The target is a bacterial SUI1 domain-containing protein.

Target sequence: MTKLTNGQGWAFVPELAPSAKRNQASPKPKIRSEKRSGKIVTVISGLHTYGTDRLNNIAKELKSLCASGGTVKNGVIEIQGDKTAQIREWFNKNL

Starting nanobody, numbered sequentially along the chain: QVQLQESGGGLVQAGGSLRLSCAASGNVDIIYIMGWYRQAPGKEREFVAAIYRAGGADYADSVKGRFTISRDNAKNTVYLQMNSLKPEDTAVYYCASGKGEYWGQGTQVTVSS

Computed backbone of the complex, before any changes:
Amino acid sequence: MTKLTNGQGWAFVPELAPSAKRNQASPKPKIRSEKRSGKIVTVISGLHTYGTDRLNNIAKELKSLCASGGTVKNGVIEIQGDKTAQIREWFNKNL
Amino acid sequence: QVQLQESGGGLVQAGGSLRLSCAASGNVDIIYIMGWYRQAPGKEREFVAAIYRAGGADYADSVKGRFTISRDNAKNTVYLQMNSLKPEDTAVYYCASGKGEYWGQGTQVTVSS
Repeated sequence: MTKLTNGQGWAFVPELAPSAKRNQASPKPKIRSEKRSGKIVTVISGLHTYGTDRLNNIAKELKSLCASGGTVKNGVIEIQGDKTAQIREWFNKNL
Repeated sequence: QVQLQESGGGLVQAGGSLRLSCAASGNVDIIYIMGWYRQAPGKEREFVAAIYRAGGADYADSVKGRFTISRDNAKNTVYLQMNSLKPEDTAVYYCASGKGEYWGQGTQVTVSS
């Protein structure tokens, strides 16, 4: 499970080896929908410690998963539509 | 359930190259991110590279420009091309799912000077 790094690559320690370092859990994303001008946007925040490259890779993955447009700005991923359940499941299984 | 099997490790001289493979079997459609990790003797396991199903890749700073991760979705196999190898790359290399839920048994890479 797991972790944080500067430059914000992968920030976890594998669960197979017991880690004495508590507090090594990966950041939990906050996933919510917002209504904007009559449209729904799914907002993924709480990943501010990830680097820009990793956030862009995750956003690309989520856009493909959801067959939706999206963007990354200010450390937040936005996906068009109400995709909270699908995105939450993806994070639970992959990050 | 998912099983991961690494191959391609061995002994190589500094400056040389190796290509590792990680074959995934079982319920592989649940895996969107695959990664490589390594553990040198007396050290903690560290991240090397990861690849996303949509084709993105992340690398540890220590291997950027030298290592390339790729995947063949038809074969459910992930590759790590390791070029310009250094003695400090000596480690057991493990393939894993992105959340660390499934791990291979590891393959030894030894780089001699």

All structures, and the effect of every mutation, are inferred from computer predictions rather than measured.

Would I30S with Y52N strengthen the binder's grip? In CDR1, Ile30 grazes the target's Asn94; in CDR2, Tyr52 lies against the target's Asn57, Ile58 and Glu61.

Prediction: No, the grip is expected to weaken greatly, and the starting design remains the parent sequence. No reliable bound structure emerges. Losing the broad tyrosine ring from a target helix is the likelier cause, though the two mutations are not separated.

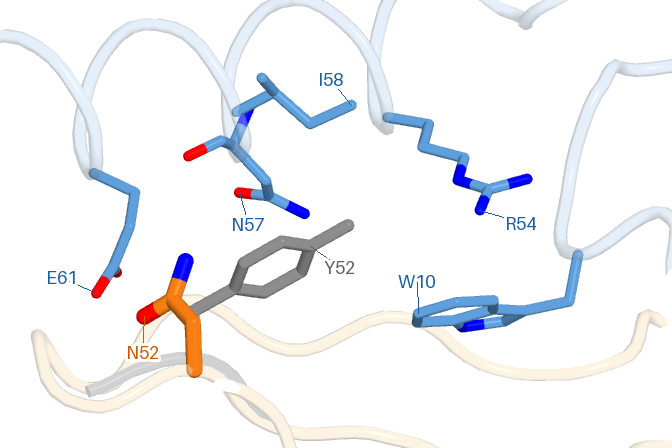
Y52N overlaid on the parent pose, with the old side chain gray, the new one orange, and target residues including Asn57, Ile58 and Glu61 blue. Throughout, dashed lines are the polar contacts of just the one model drawn; only those that persist from model to model count as bonds in the text.

Does I30G with D58E weaken or strengthen binding? Ile30 only brushes target Asn94, while Asp58 in CDR2 hydrogen-bonds to target Trp10 and Asn57 and rests against Arg54.

Prediction: It strengthens modelled binding, and both mutations enter the parent sequence. Glu58 keeps the Asn57 bond and forms a salt bridge with target Arg54, probably helped by its longer reach. The binder shifts, and the backbones of its Gly30 and Ile33 now bond to target Asn94. Either mutation could supply the gain.

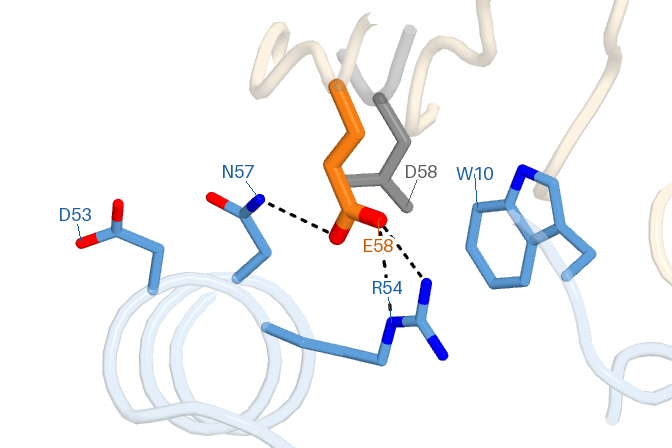
D58E beside target Trp10, Arg54 and Asn57.

Imagine the parent sequence with only G56Y and Y59S added, both in CDR2. Gly56 skims target Asn57, and Tyr59 has no consistent contact. How would affinity compare?

Prediction: Computed affinity is much lower, so neither is kept. Tyr56 leans on target Arg54 and Asn57, but the binder moves, and its Glu58 loses the bond to Asn57 while its Ile33 leaves target Trp90. The added ring may displace more useful contacts than it makes.

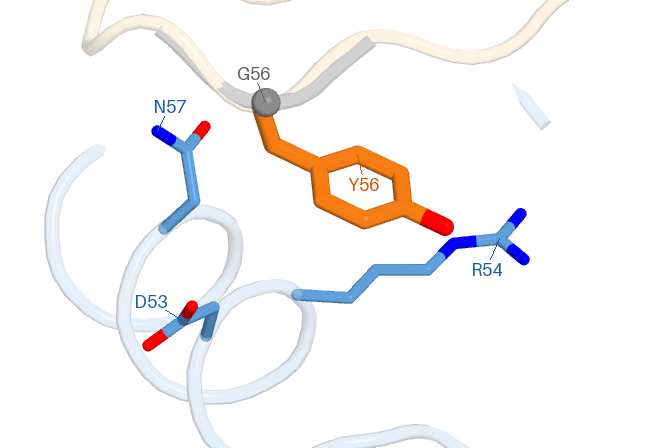
G56Y near target Arg54 and Asn57, with the parent overlaid on the new pose.

What is the call on K99T with G100T in CDR3: keep, cut or indifferent? Lys99 lies along target residues Asn92 to Leu95, bonding to their backbone, and Gly100 grazes target Phe12.

Prediction: Indifferent; modelled binding is flat, and the parent sequence stands. Thr99 loses those hydrogen bonds but still rests on target Lys93, Asn94 and Leu95, while Thr100 finds no regular partner. The lysine's bonds appear dispensable.

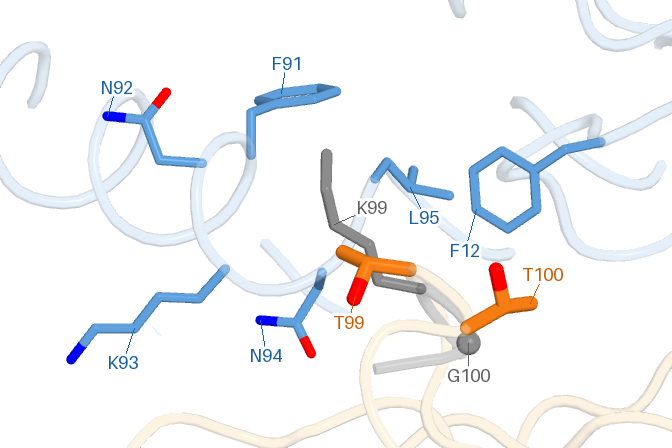
K99T and G100T with target Phe12 and Phe91 through Leu95.

What would Y32S with E58F do to target engagement? Tyr32 in CDR1 nestles against target Leu65, Trp90 and Asn94, and Glu58 pairs with target Arg54 and Asn57.

Prediction: Engagement is expected to weaken, and the pair is dropped. Ser32 still touches Trp90 and bonds to target Glu61, but Phe58 makes no lasting contact. Losing the salt bridge is a plausible cause, though reduced CDR1 packing may contribute.

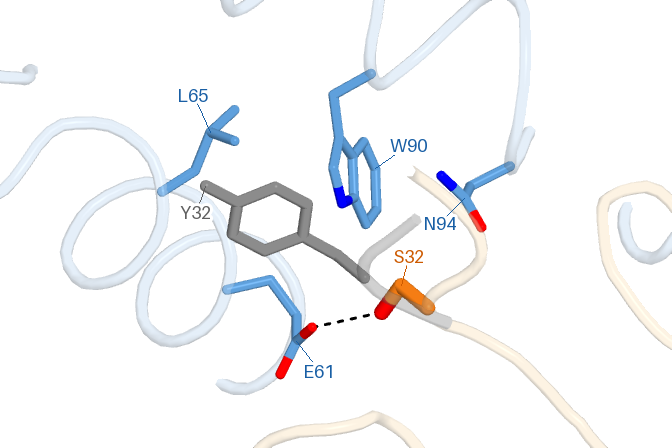
Y32S among target Glu61, Leu65, Trp90 and Asn94.

Would D29S tighten the grip? Asp29, in CDR1, has no stable contact with the target.

Prediction: No, computed binding stays roughly where it is, and Asp29 remains. Ser29 finds no partner either, which suggests this position sits outside the working interface.

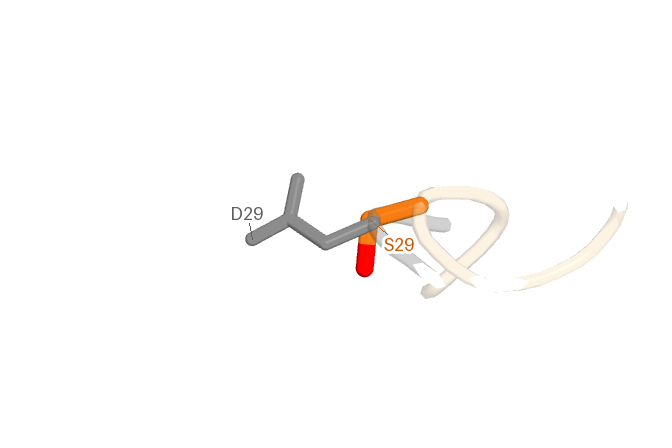
D29S, with no target residue close enough to draw.

Does I33F weaken or strengthen binding? Ile33, in CDR1, fits against target Trp90, Asn94 and Leu95, and its backbone bonds to Asn94.

Prediction: It sharply weakens predicted binding and is discarded. The variant has no dependable docked position. Since this step changes one residue and keeps it hydrophobic, the ring is probably too large or poorly shaped for the space.

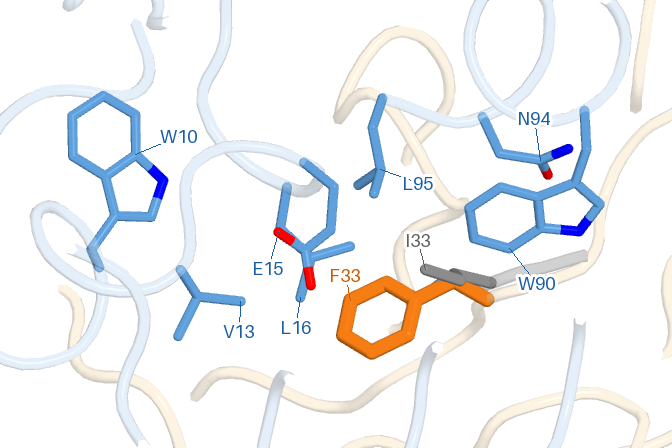
I33F with target residues including Trp90, Asn94 and Leu95.

Suppose the binder differs from its parent only by G56K and G98N. Gly56 lightly touches target Asn57, and Gly98 in CDR3 skims target Phe12 and Asn94. How would affinity compare?

Prediction: Expected affinity is far lower, so both glycines stay. No convincing complex forms in the model. These sites may lack room for side chains or need glycine's flexibility, but the contacts cannot settle that.

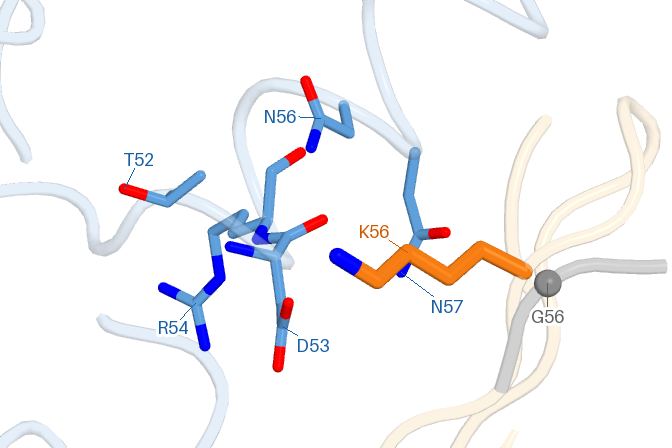
G56K overlaid on the parent pose, near target Asp53, Arg54 and Asn57.

Keep, cut or indifferent on A54T? The binder's Ala54, in CDR2, touches target Lys60 and bonds through its backbone to target Glu61.

Prediction: Keep; modelled binding improves, and Thr54 joins the parent sequence. It preserves both contacts and adds packing and another hydrogen bond with Glu61. Threonine offers a hydroxyl to the acidic group with little extra bulk, which likely explains the gain.

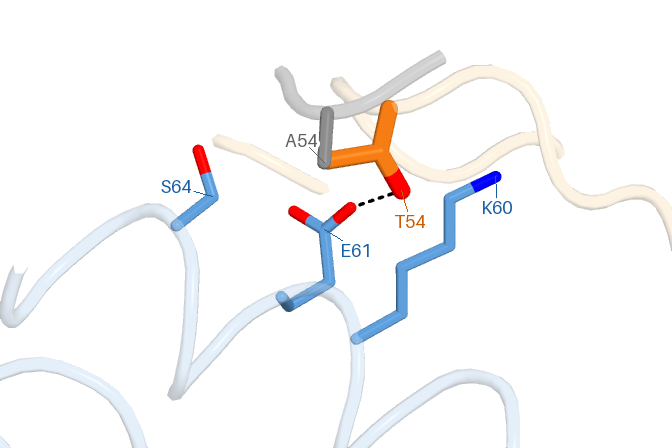
A54T beside target Lys60, Glu61 and Ser64.

How would engagement respond to G30I with K99I? The backbone of Gly30 bonds to target Asn94, and Lys99 runs along target Asn92 to Leu95.

Prediction: Little change is expected, and neither mutation is adopted. Ile30 loses the bond, whereas Ile99 covers target Lys93 to Leu95, and the binder's Glu101 gains a salt bridge with Lys93. Gains and losses may cancel.

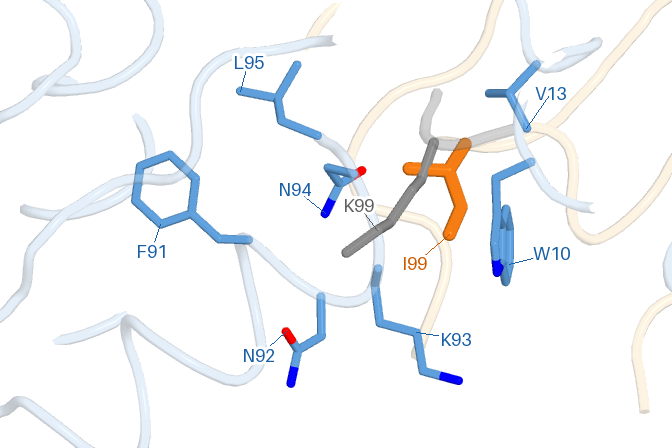
K99I with target residues including Lys93, Asn94 and Leu95.

Would I33M with E58W give a firmer hold? Ile33 sits against target Trp90, Asn94 and Leu95, while Glu58 engages target Arg54 and Asn57.

Prediction: No, the computed hold is far weaker, and the parent sequence is unchanged. The binder cannot be placed with confidence. Methionine lengthens a side chain in an apparently tight spot, and tryptophan removes the charge facing Arg54; either could be responsible.

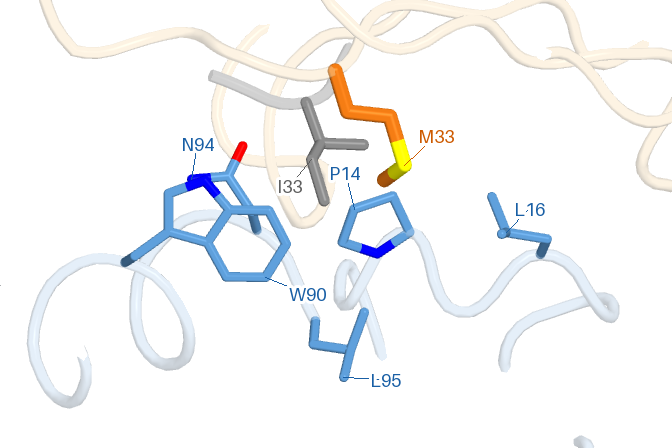
I33M near target Trp90, Asn94 and Leu95.

Does E58L with G98F weaken or strengthen binding? Glu58 holds the salt bridge to target Arg54, and Gly98 just reaches target Asn94.

Prediction: It greatly weakens modelled binding, so both are set aside. Leu58 merely brushes target Asn57, and Phe98 settles on target Leu95. That hydrophobic contact seemingly cannot replace the charge pair, and the ring may carry its own cost.

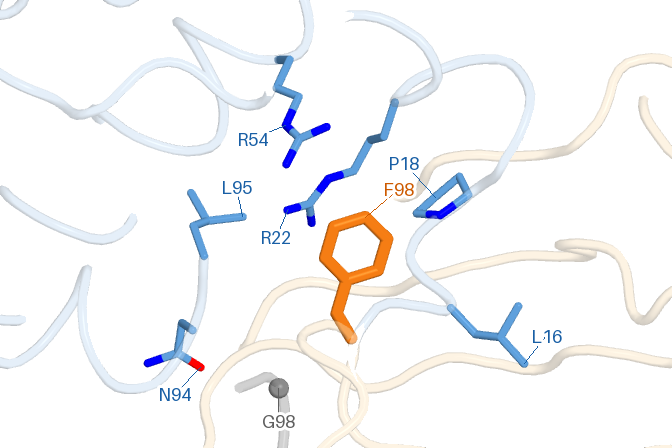
G98F with target residues including Asn94 and Leu95.

Picture the parent sequence carrying Y52K and G98S. Tyr52 covers target Asn57, Ile58 and Glu61, while Gly98 hardly meets target Asn94. How would affinity compare?

Prediction: Computed affinity falls steeply, and the pair is rejected. No trustworthy binding arrangement appears. Lysine could in principle pair with Glu61, but its flexible chain is probably a poor substitute for a flat ring. Ser98 may also hurt.

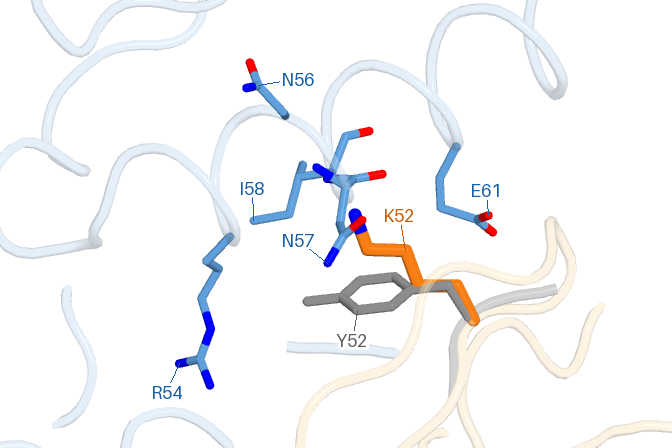
Y52K overlaid on the parent pose, near target Asn57, Ile58 and Glu61.

Is Y32G with G100A a keep, a cut or indifferent? Tyr32 rests on target Trp90 and Asn94, with a backbone bond to the latter; Gly100 has no persistent contact.

Prediction: Indifferent; predicted binding is level, and the parent sequence carries on. Gly32 retains the backbone bond, and Ala100 meets target Trp10. The backbone at position 32 may matter more than the ring, unless the alanine masks a loss.

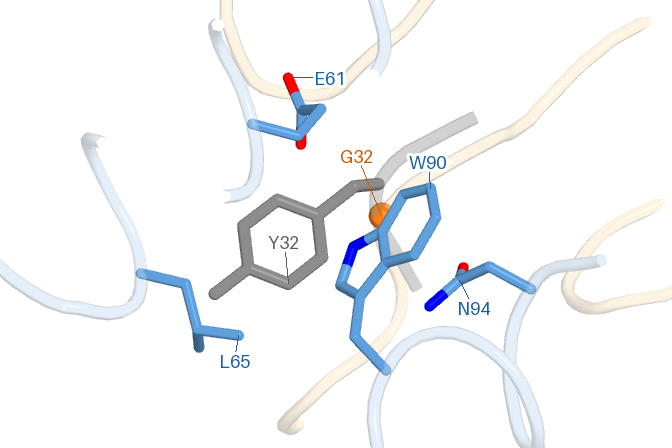
Y32G beside target Leu65, Trp90 and Asn94.

What follows for engagement from I33V with A50I? Ile33 contacts target Trp90, Asn94 and Leu95, while Ala50 in CDR2 has no regular partner at this step.

Prediction: Stronger engagement is expected, and both mutations pass into the parent sequence. Val33 holds on to Trp90 and Asn94, and Ile50 only grazes target Arg54. The binder resettles, bringing its Tyr52 onto Trp90. A smaller residue at 33 may permit a closer fit, but neither mutation is tested alone.

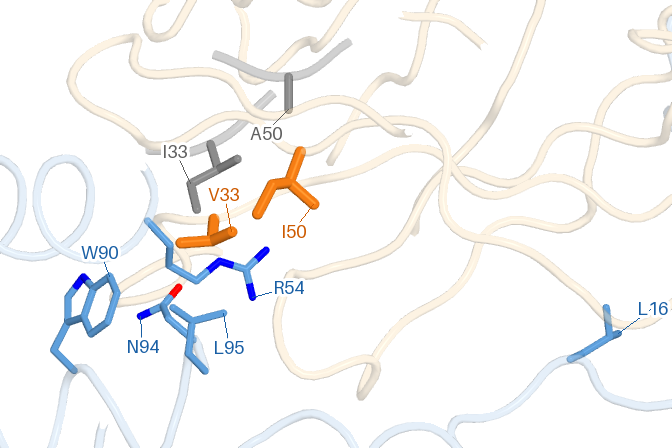
I33V and A50I with target Arg54, Trp90, Asn94 and Leu95.

Would V33T with E101F improve the grip? Val33 presses on target Trp90 and Asn94, and Glu101 in CDR3 makes no sustained contact.

Prediction: No, the modelled grip weakens, and neither is retained. Thr33 adds hydrogen bonds to Asn94, but the binder's Lys99 loses its bonds to the backbones of target Phe91 and Asn94. Phe101 only skims the target. Burying a hydroxyl may cost more than its bonds repay, though the phenylalanine could share the blame.

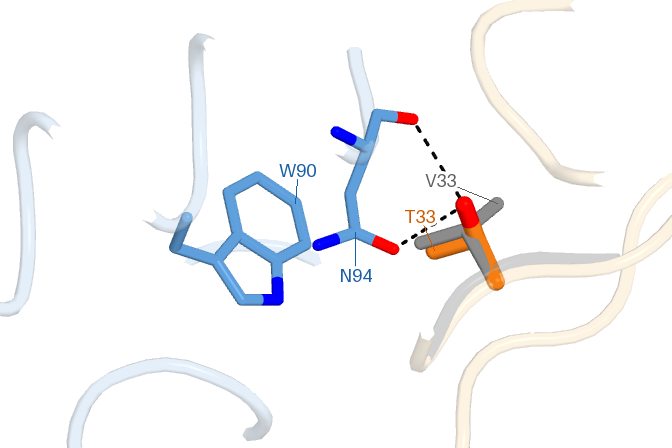
V33T at target Trp90 and Asn94, with the parent overlaid on the new pose.

Does Y52S weaken or strengthen binding? Tyr52 now spans target Asn57, Glu61 and Trp90.

Prediction: It severely weakens computed binding, so Tyr52 stays. No well-defined complex results. Serine keeps a hydroxyl but lacks the ring, so this lone mutation suggests that tyrosine's reach and packing surface are what count.

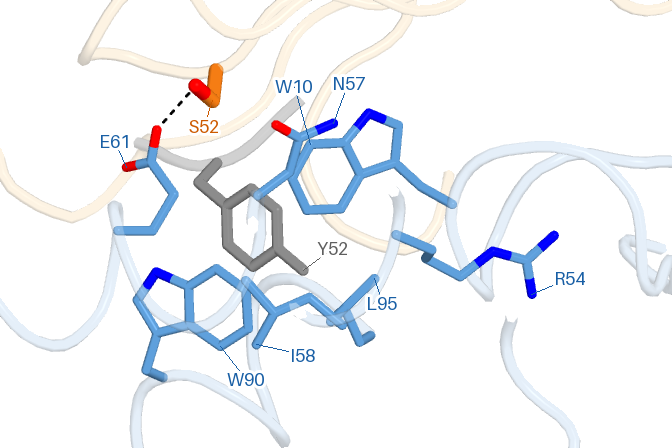
Y52S with target residues including Asn57, Glu61 and Trp90.

Consider a version with only Y32D and Y52W changed. Tyr32 lies on target Leu65, Trp90 and Asn94, and Tyr52 on target Asn57, Glu61 and Trp90. How would affinity compare?

Prediction: Expected affinity is much lower than the parent's, and both are dropped. Trp52 touches more of the target, but the binder's Val33 loses its packing against Trp90 and Asn94, and Asp32 lands near the similarly charged target Glu61. Repulsion, crowding or both could explain the loss.

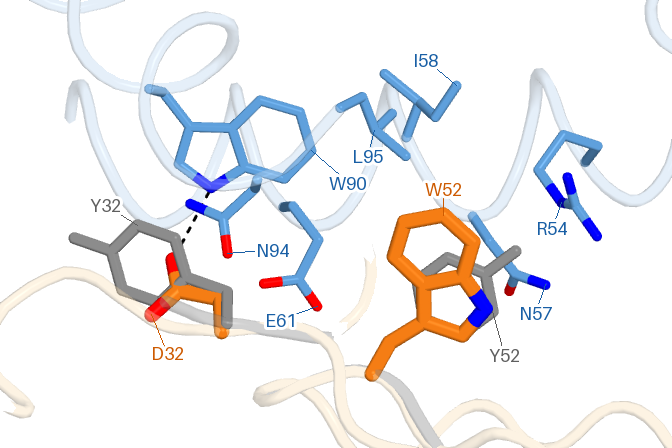
Y52W and Y32D near target Glu61, Trp90 and Asn94, with the parent overlaid on the new pose.

The best design overall carries I30G, I33V, A50I, A54T and D58E. It is predicted to bind far better than the starting nanobody, with moderate confidence in its modelled interface.

Final sequence: QVQLQESGGGLVQAGGSLRLSCAASGNVDGIYVMGWYRQAPGKEREFVAIIYRTGGAEYADSVKGRFTISRDNAKNTVYLQMNSLKPEDTAVYYCASGKGEYWGQGTQVTVSS

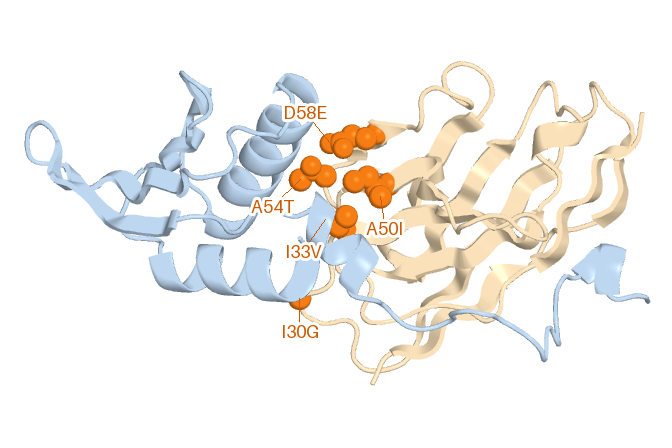
The whole final complex, with the target pale blue, the binder pale orange and side chains that differ from the start as orange spheres.

What does this target want from a binder?

The predictions favor a CDR2 matched to the target's helical stretch from Arg54 to Glu61. That means tyrosine at binder position 52 to span target Asn57, Glu61 and Trp90, threonine at 54 to bond with Glu61, and glutamate at 58 to pair with Arg54. In CDR1, they favor a compact hydrophobic residue such as valine at 33 against target Trp90, with backbone bonds from binder positions 30, 32 and 33 to target Asn94. Binder position 99 lines the end of the target chain and appears to accept lysine, threonine or isoleucine.

They disfavor replacing the binder's Tyr52 or putting a bulky ring at 33. On the less certain evidence of paired mutations, they also disfavor hydrophobic residues at 58, methionine or threonine at 33, an acid at 32, and replacing Gly56 or Gly98. Extra contacts are no assurance of better predicted binding when they displace existing ones.